Client: A tryptophan stands out among the lysines and arginines of this site on a Bacteroidota endonuclease.

The target is MFTVYVLYSIHFDKIYIGYSSDLADRFKSHNELATKGWTIKFRPWSILHTEDFVSKSEAMKRELQLKSAAGRRFIRELVTKNQLRDNSSA

My starting minibinder is SEEAMRILEALMDEANTLDQLVESLVEALREGASGEIVEMIFDIIRETIKIMEGLLREFEDYVRKHTQ

Backbone model:
Amino acid sequence: MFTVYVLYSIHFDKIYIGYSSDLADRFKSHNELATKGWTIKFRPWSILHTEDFVSKSEAMKRELQLKSAAGRRFIRELVTKNQLRDNSSA
Amino acid sequence: SEEAMRILEALMDEANTLDQLVESLVEALREGASGEIVEMIFDIIRETIKIMEGLLREFEDYVRKHTQ
């Protein structure tokens, strides 16, 4: 099983898109353990969105769709929804 | 300036997307991915480059208006 995931860094307003057969391990790498790569610069990260796939090929296609202009627009809508939800109690 | 930072941040986001797409291309070639997947990667790379070109022009215009 493969999970397509979207990470959000609220402090830096950054988005990261990937897929993994072990999301928990990959998230810990991004957020804690890795010593190089783009994501270490924008810690901490939270998980904004996930989609599960049986096929690696389907997960790869979905990851690429999310990296397109249209996909990133969809993700920005999720960020807005999440921020409004977080601020609704104020 | 707020406009200058917006343009630079957008450019950095596109550069990150491009970096990730190149990694995806390397992985796809190593695994013998379908022509459809490889073509999708190239299409998105081209889209990203076009966006970066626009952001660069926008930043050059900003600098020209605000410097001597």
């Amino acid at each position: 099983m493969f999970t397509v995931y979207v990470l959000y860094s609220i402090h830096f307003d950054k988005i990261y898109i990937g897929y993994s057969s072990d999301l928990a391990d990959r998230f810990k790498s991004h957020n804690e353990l890795a010593t190089k790569g783009w994501t270490i610069k924008f810690r901490p990260w939270s998980i904004l969105h996930t989609e599960d796939f049986v096929s690696k090929s389907e997960a790869m296609k979905r990851e690429l769709q999310l990296k397109s202009a249209a996909g990133r627009r969809f993700i920005r809508e999720l960020v807005t929804k999440n921020q409004l939800r977080d601020n609704s109690s104020a | 300036s707020e406009e200058a930072m917006r343009i630079l941040e957008a450019l950095m986001d596109e550069a990150n997307t491009l970096d990730q797409l190149v990694e995806s291309l390397v992985e796809a070639l190593r695994e013998g991915a379908s022509g459809e997947i490889v073509e999708m990667i190239f299409d998105i790379i081209r889209e990203t480059i076009k966006i970066m070109e626009g952001l660069l022009r926008e930043f050059e215009d900003y600098v020209r208006k605000h410097t001597q």

Consultant: The structures are computed rather than measured, so read every binding effect as a prediction. Binder helix 1 meets that tryptophan, target W38, and forms salt bridges with target K14, K56 and R72. Helix 2 lies along target K61, L64, S68 and A69.

Client: What happens with the binder swaps I to T at position 44 and T to I at position 48?

Consultant: The predicted effect is neutral, so the starting design remains our reference. Threonine gives up packing against target L64 and S68, while the new isoleucine only grazes target K67 and R72.

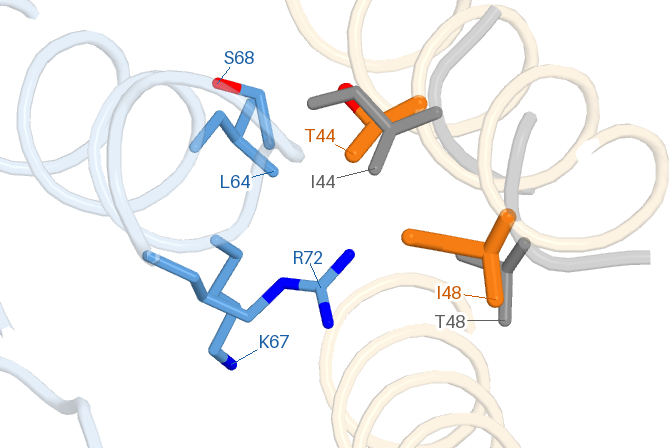
The swaps at positions 44 and 48, old side chains gray and new orange, with target L64, K67, S68 and R72 in blue. Each close-up shows one of several predicted models, with close polar atoms joined by dashes; only those that persist from model to model count as bonds in the text.

Client: And D to S at position 13, E to I at 14 and I to Y at 44?

Consultant: This mutant is a far poorer predicted binder, with no reliable placement. It removes the acids that paired with target K14 and R72, and tyrosine may crowd target L64.

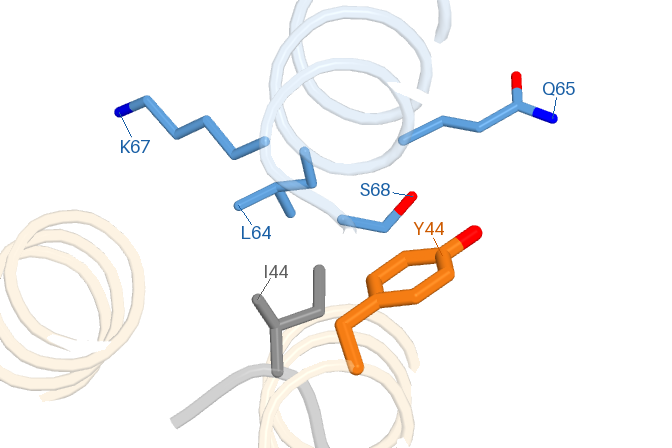
I to Y at position 44, with target L64, K67 and S68.

Client: What about D to Q at position 13 with E to R at 14?

Consultant: That is expected to reduce affinity. The binding geometry is uncertain, but the same two acids disappear, and arginine could repel target R72.

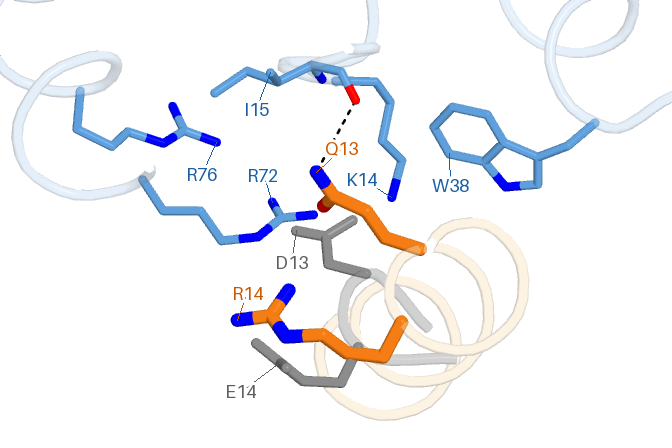
The swaps at positions 13 and 14, with target K14, R72 and R76.

Client: E to D at position 14, and I to F at 37?

Consultant: The predicted effect is negative. Aspartate still pairs with target R72, but phenylalanine contacts target M60 and L64 instead of K61. Binder E36 also loses its bridge to that lysine, which may contribute.

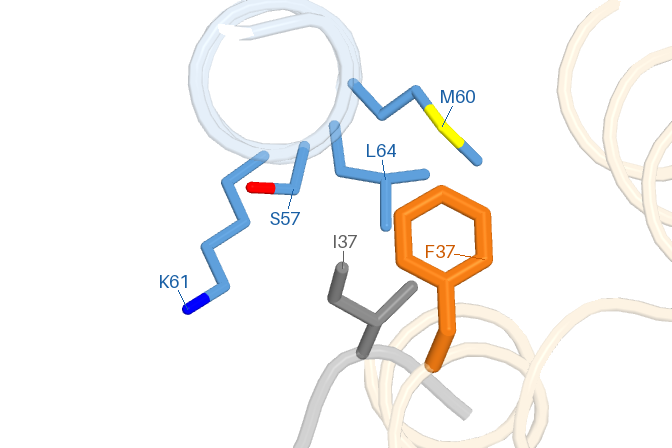
I to F at position 37, with target M60, K61 and L64.

Client: How about Q to L at position 20, I to Y at 37 and E to L at 47?

Consultant: Expected affinity falls sharply, and no convincing complex emerges. Leucine side chains cannot replace the hydrogen bonds to target K67 and the A69 backbone, a possible cause.

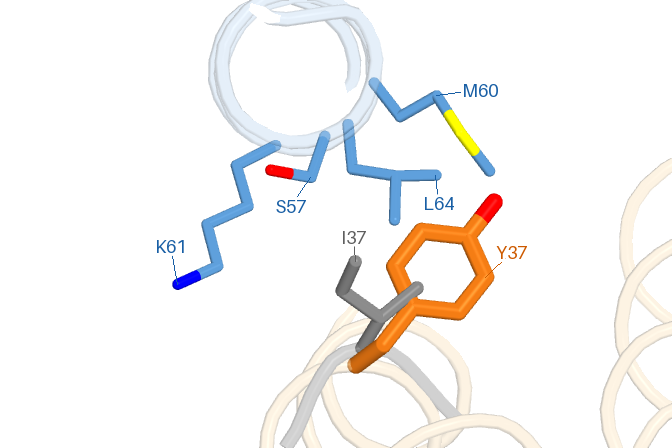
I to Y at position 37, with target M60, K61 and L64.

Client: D to Q at position 13, N to R at 16 and Q to L at 20?

Consultant: It is a poorer predicted binder, and where it sits is unclear. Removing an acid and adding arginine plausibly suits the surroundings of target K14 badly.

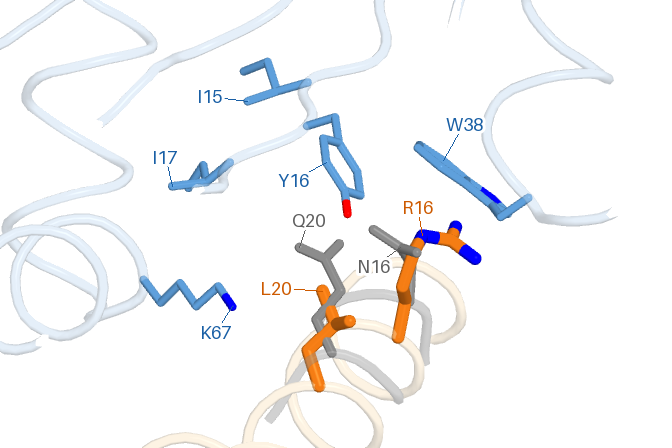
The swaps at positions 16 and 20, with target Y16, W38 and K67.

Client: Take N to I at position 16, E to Q at 31 and E to W at 36.

Consultant: The predicted effect is negative. Isoleucine still rests against target W38, but the salt bridges to target K56 and K61 give way to a hydrogen bond and packing, respectively. Those lysines may prefer charged partners.

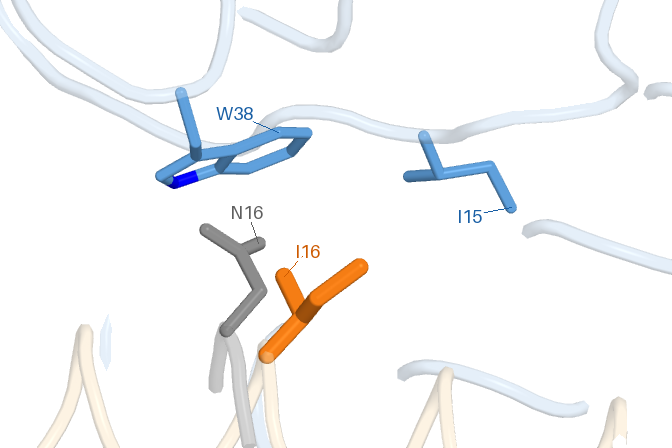
N to I at position 16, with target I15 and W38.

Client: M to D at position 40 with E to S at 47?

Consultant: These swaps are expected to reduce affinity greatly. No dependable arrangement emerges, though aspartate would put a charge where methionine covered greasy target L64, and serine may not reach target A69.

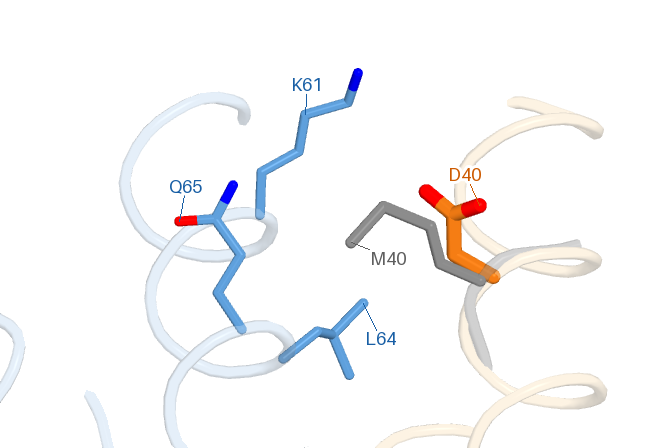
M to D at position 40, with target K61, L64 and Q65.

Client: What of E to D at position 36, I to A at 37 and I to V at 44?

Consultant: A poorer predicted binder results, without a trustworthy placement. Shortening all three side chains may loosen helix 2 from target K61 and L64.

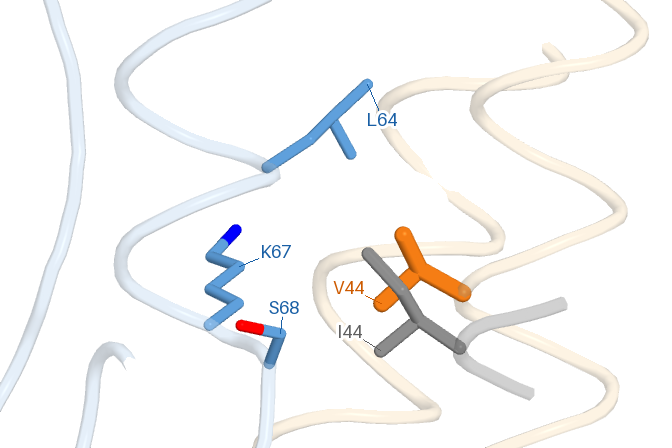
I to V at position 44, with target L64, K67 and S68.

Client: And E to R at position 27 with I to V at 44?

Consultant: The predicted effect is strongly positive, and this mutant becomes the reference. Binder E27 had no lasting contact, whereas arginine lies against target Y19 and hydrogen-bonds to it. Valine keeps the packing with target S68 but not L64. Arginine's flat, hydrogen-donating end suits a tyrosine, though neither swap appears alone.

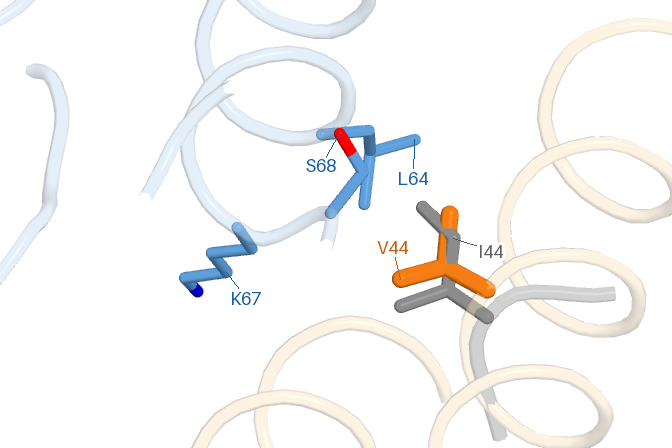
I to V at position 44, with target L64, K67 and S68.

Client: A to V at position 33, E to Q at 36 and I to M at 51?

Consultant: This is a much poorer predicted binder. Valine gains packing against target M60, and methionine only brushes target R72. The salt bridge to target K61 becomes a hydrogen bond, again suggesting that charge matters there.

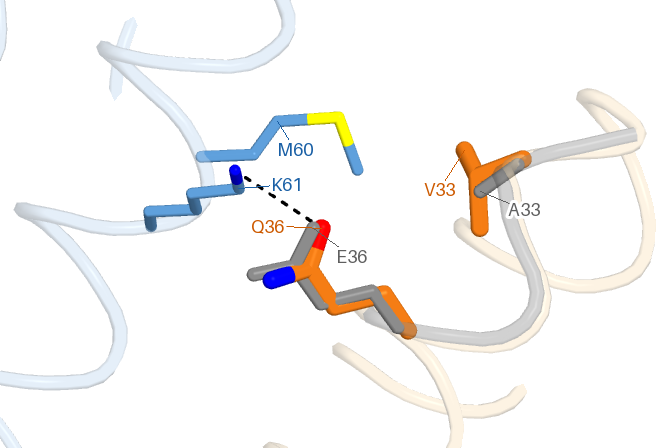
The swaps at positions 33 and 36, with target M60 and K61.

Client: How about M to E at position 12, D to F at 19 and M to L at 40?

Consultant: They are expected to enhance affinity, and all three join the reference. Two idle positions engage: glutamate pairs with target K14, and phenylalanine gives target W38 an aromatic neighbor. Leucine keeps methionine's contact with target K61, though here not L64.

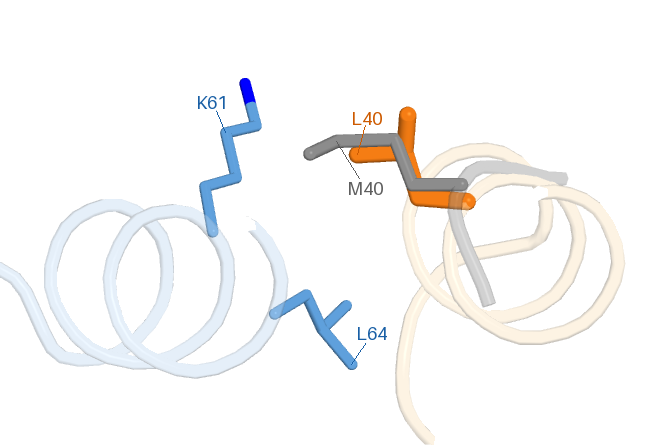
M to L at position 40, with target K61 and L64.

Client: L to F at position 21, E to M at 36 and L to N at 40?

Consultant: The predicted effect is strongly negative, with the binding geometry unresolved. Target K61 loses its acidic partner, position 40 turns polar, and phenylalanine might crowd target K67.

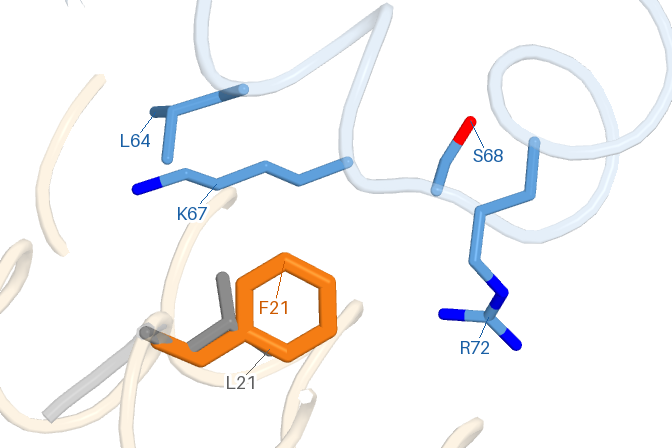
L to F at position 21, with target L64, K67 and S68.

Client: Take N to D at position 16, E to Q at 39 and I to A at 41.

Consultant: That is a better predicted binder, and the new reference. Aspartate stays against target W38, trading a hydrogen bond to it for a salt bridge with target K14. Alanine still touches target L64, and position 39 remains uninvolved. Binder I37 shifts from target K61 to S57, while binder Q20 and A33 gain packing, perhaps because alanine lets the helices settle differently.

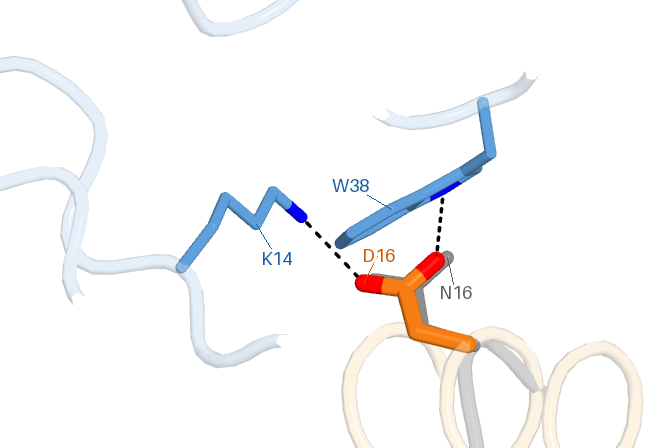
N to D at position 16, with target K14 and W38.

Client: D to T at position 16, L to R at 21 and E to D at 31?

Consultant: Expected affinity drops steeply, despite new salt bridges elsewhere. Threonine loses the bridge to target K14. Arginine bonds to the backbone of target K67 but brings positive charge near both that lysine and target R72. The shorter aspartate holds target K56 while losing Y19 and M60. Any of these could contribute.

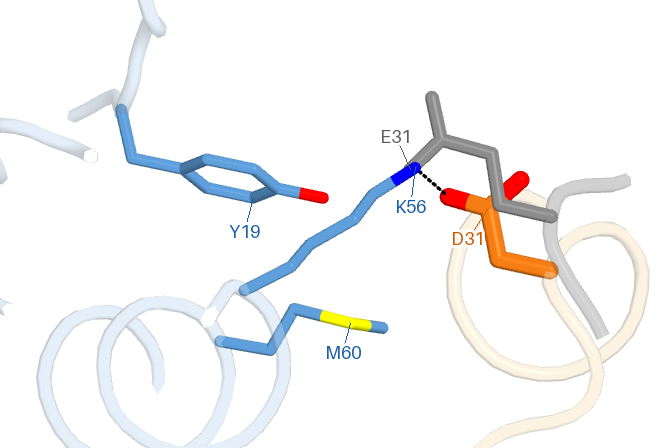
E to D at position 31, with target Y19, K56 and M60.

Client: What about D to Y at position 13, R to V at 27 and I to A at 51?

Consultant: The predicted effect is negative. Tyrosine gains packing against target R72, and position 51 had little contact to lose. Valine cannot reproduce arginine's hydrogen bonds to target Y19, which seems the likeliest cost.

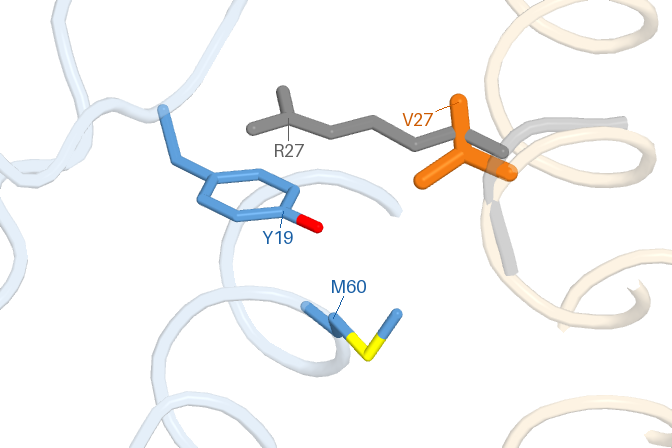
R to V at position 27, with target Y19 and M60.

Client: Q to D at position 20 with E to M at 47?

Consultant: The pair is expected to reduce affinity greatly. Aspartate gains a salt bridge with target K67, but hydrogen bonds to the target backbone at I15, I17 and A69 vanish, as do both bridges to target K14. One new charge pair apparently cannot compensate.

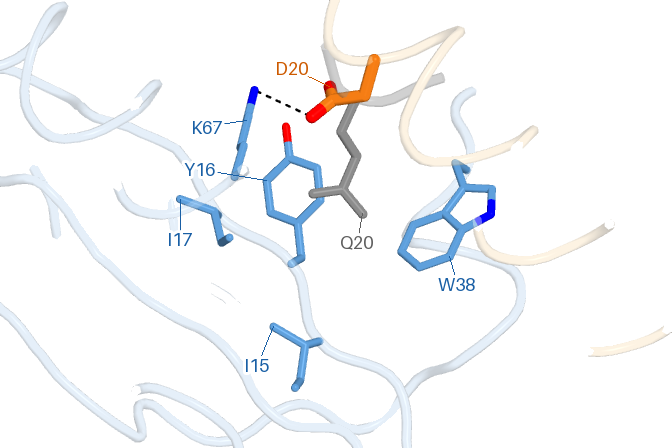
Q to D at position 20, with target I15, I17 and K67.

Client: And D to E at position 16 with A to I at 41?

Consultant: It is a far poorer predicted binder. Both positions keep their partners, yet binder Q20 loses its bonds to the target backbone at I15 and I17, and its packing against target K67. The added bulk may displace the binder.

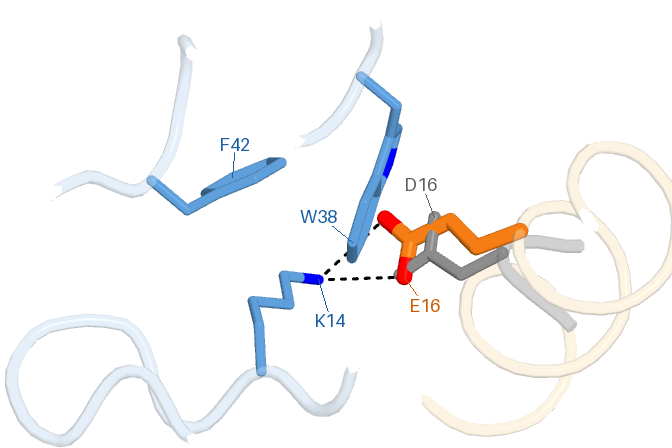
D to E at position 16, with target K14, W38 and F42.

Client: Which design comes out best?

Consultant: The current reference, a far better predicted binder than the start, with a confidently modeled interface. It carries E12, D16, F19, R27, Q39, L40, A41 and V44.

Its sequence is SEEAMRILEALEDEADTLFQLVESLVRALREGASGEIVQLAFDVIRETIKIMEGLLREFEDYVRKHTQ

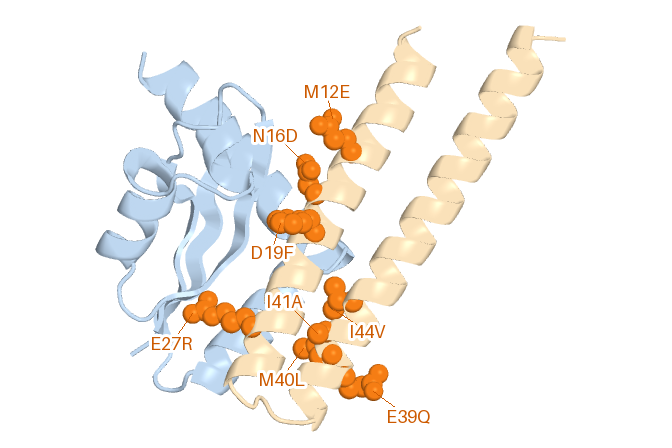
The whole final complex, target pale blue and binder pale orange, with side chains that differ from the start as orange spheres.

Client: So what does this target want from a binder?

Consultant: The predictions favor acids facing its positive charges: binder E12 and D16 at target K14, E14 at target R72, E31 at target K56, and E36 at target K61. They also favor binder Q20 and E47 bonding to the target backbone, an aromatic at position 19 beside target W38, and arginine at 27 against target Y19. Along helix 2, they lean toward nonpolar side chains of modest size: I37, L40, A41 and V44.

Since the swaps come in groups, each preference is an inference. With that caution, the predictions argue against neutralizing those acids, shortening positions 20, 27 or 31, making 40 polar, putting aromatics at 37 or 44, enlarging 41, or adding positive charge at 14 or 21, near target R72.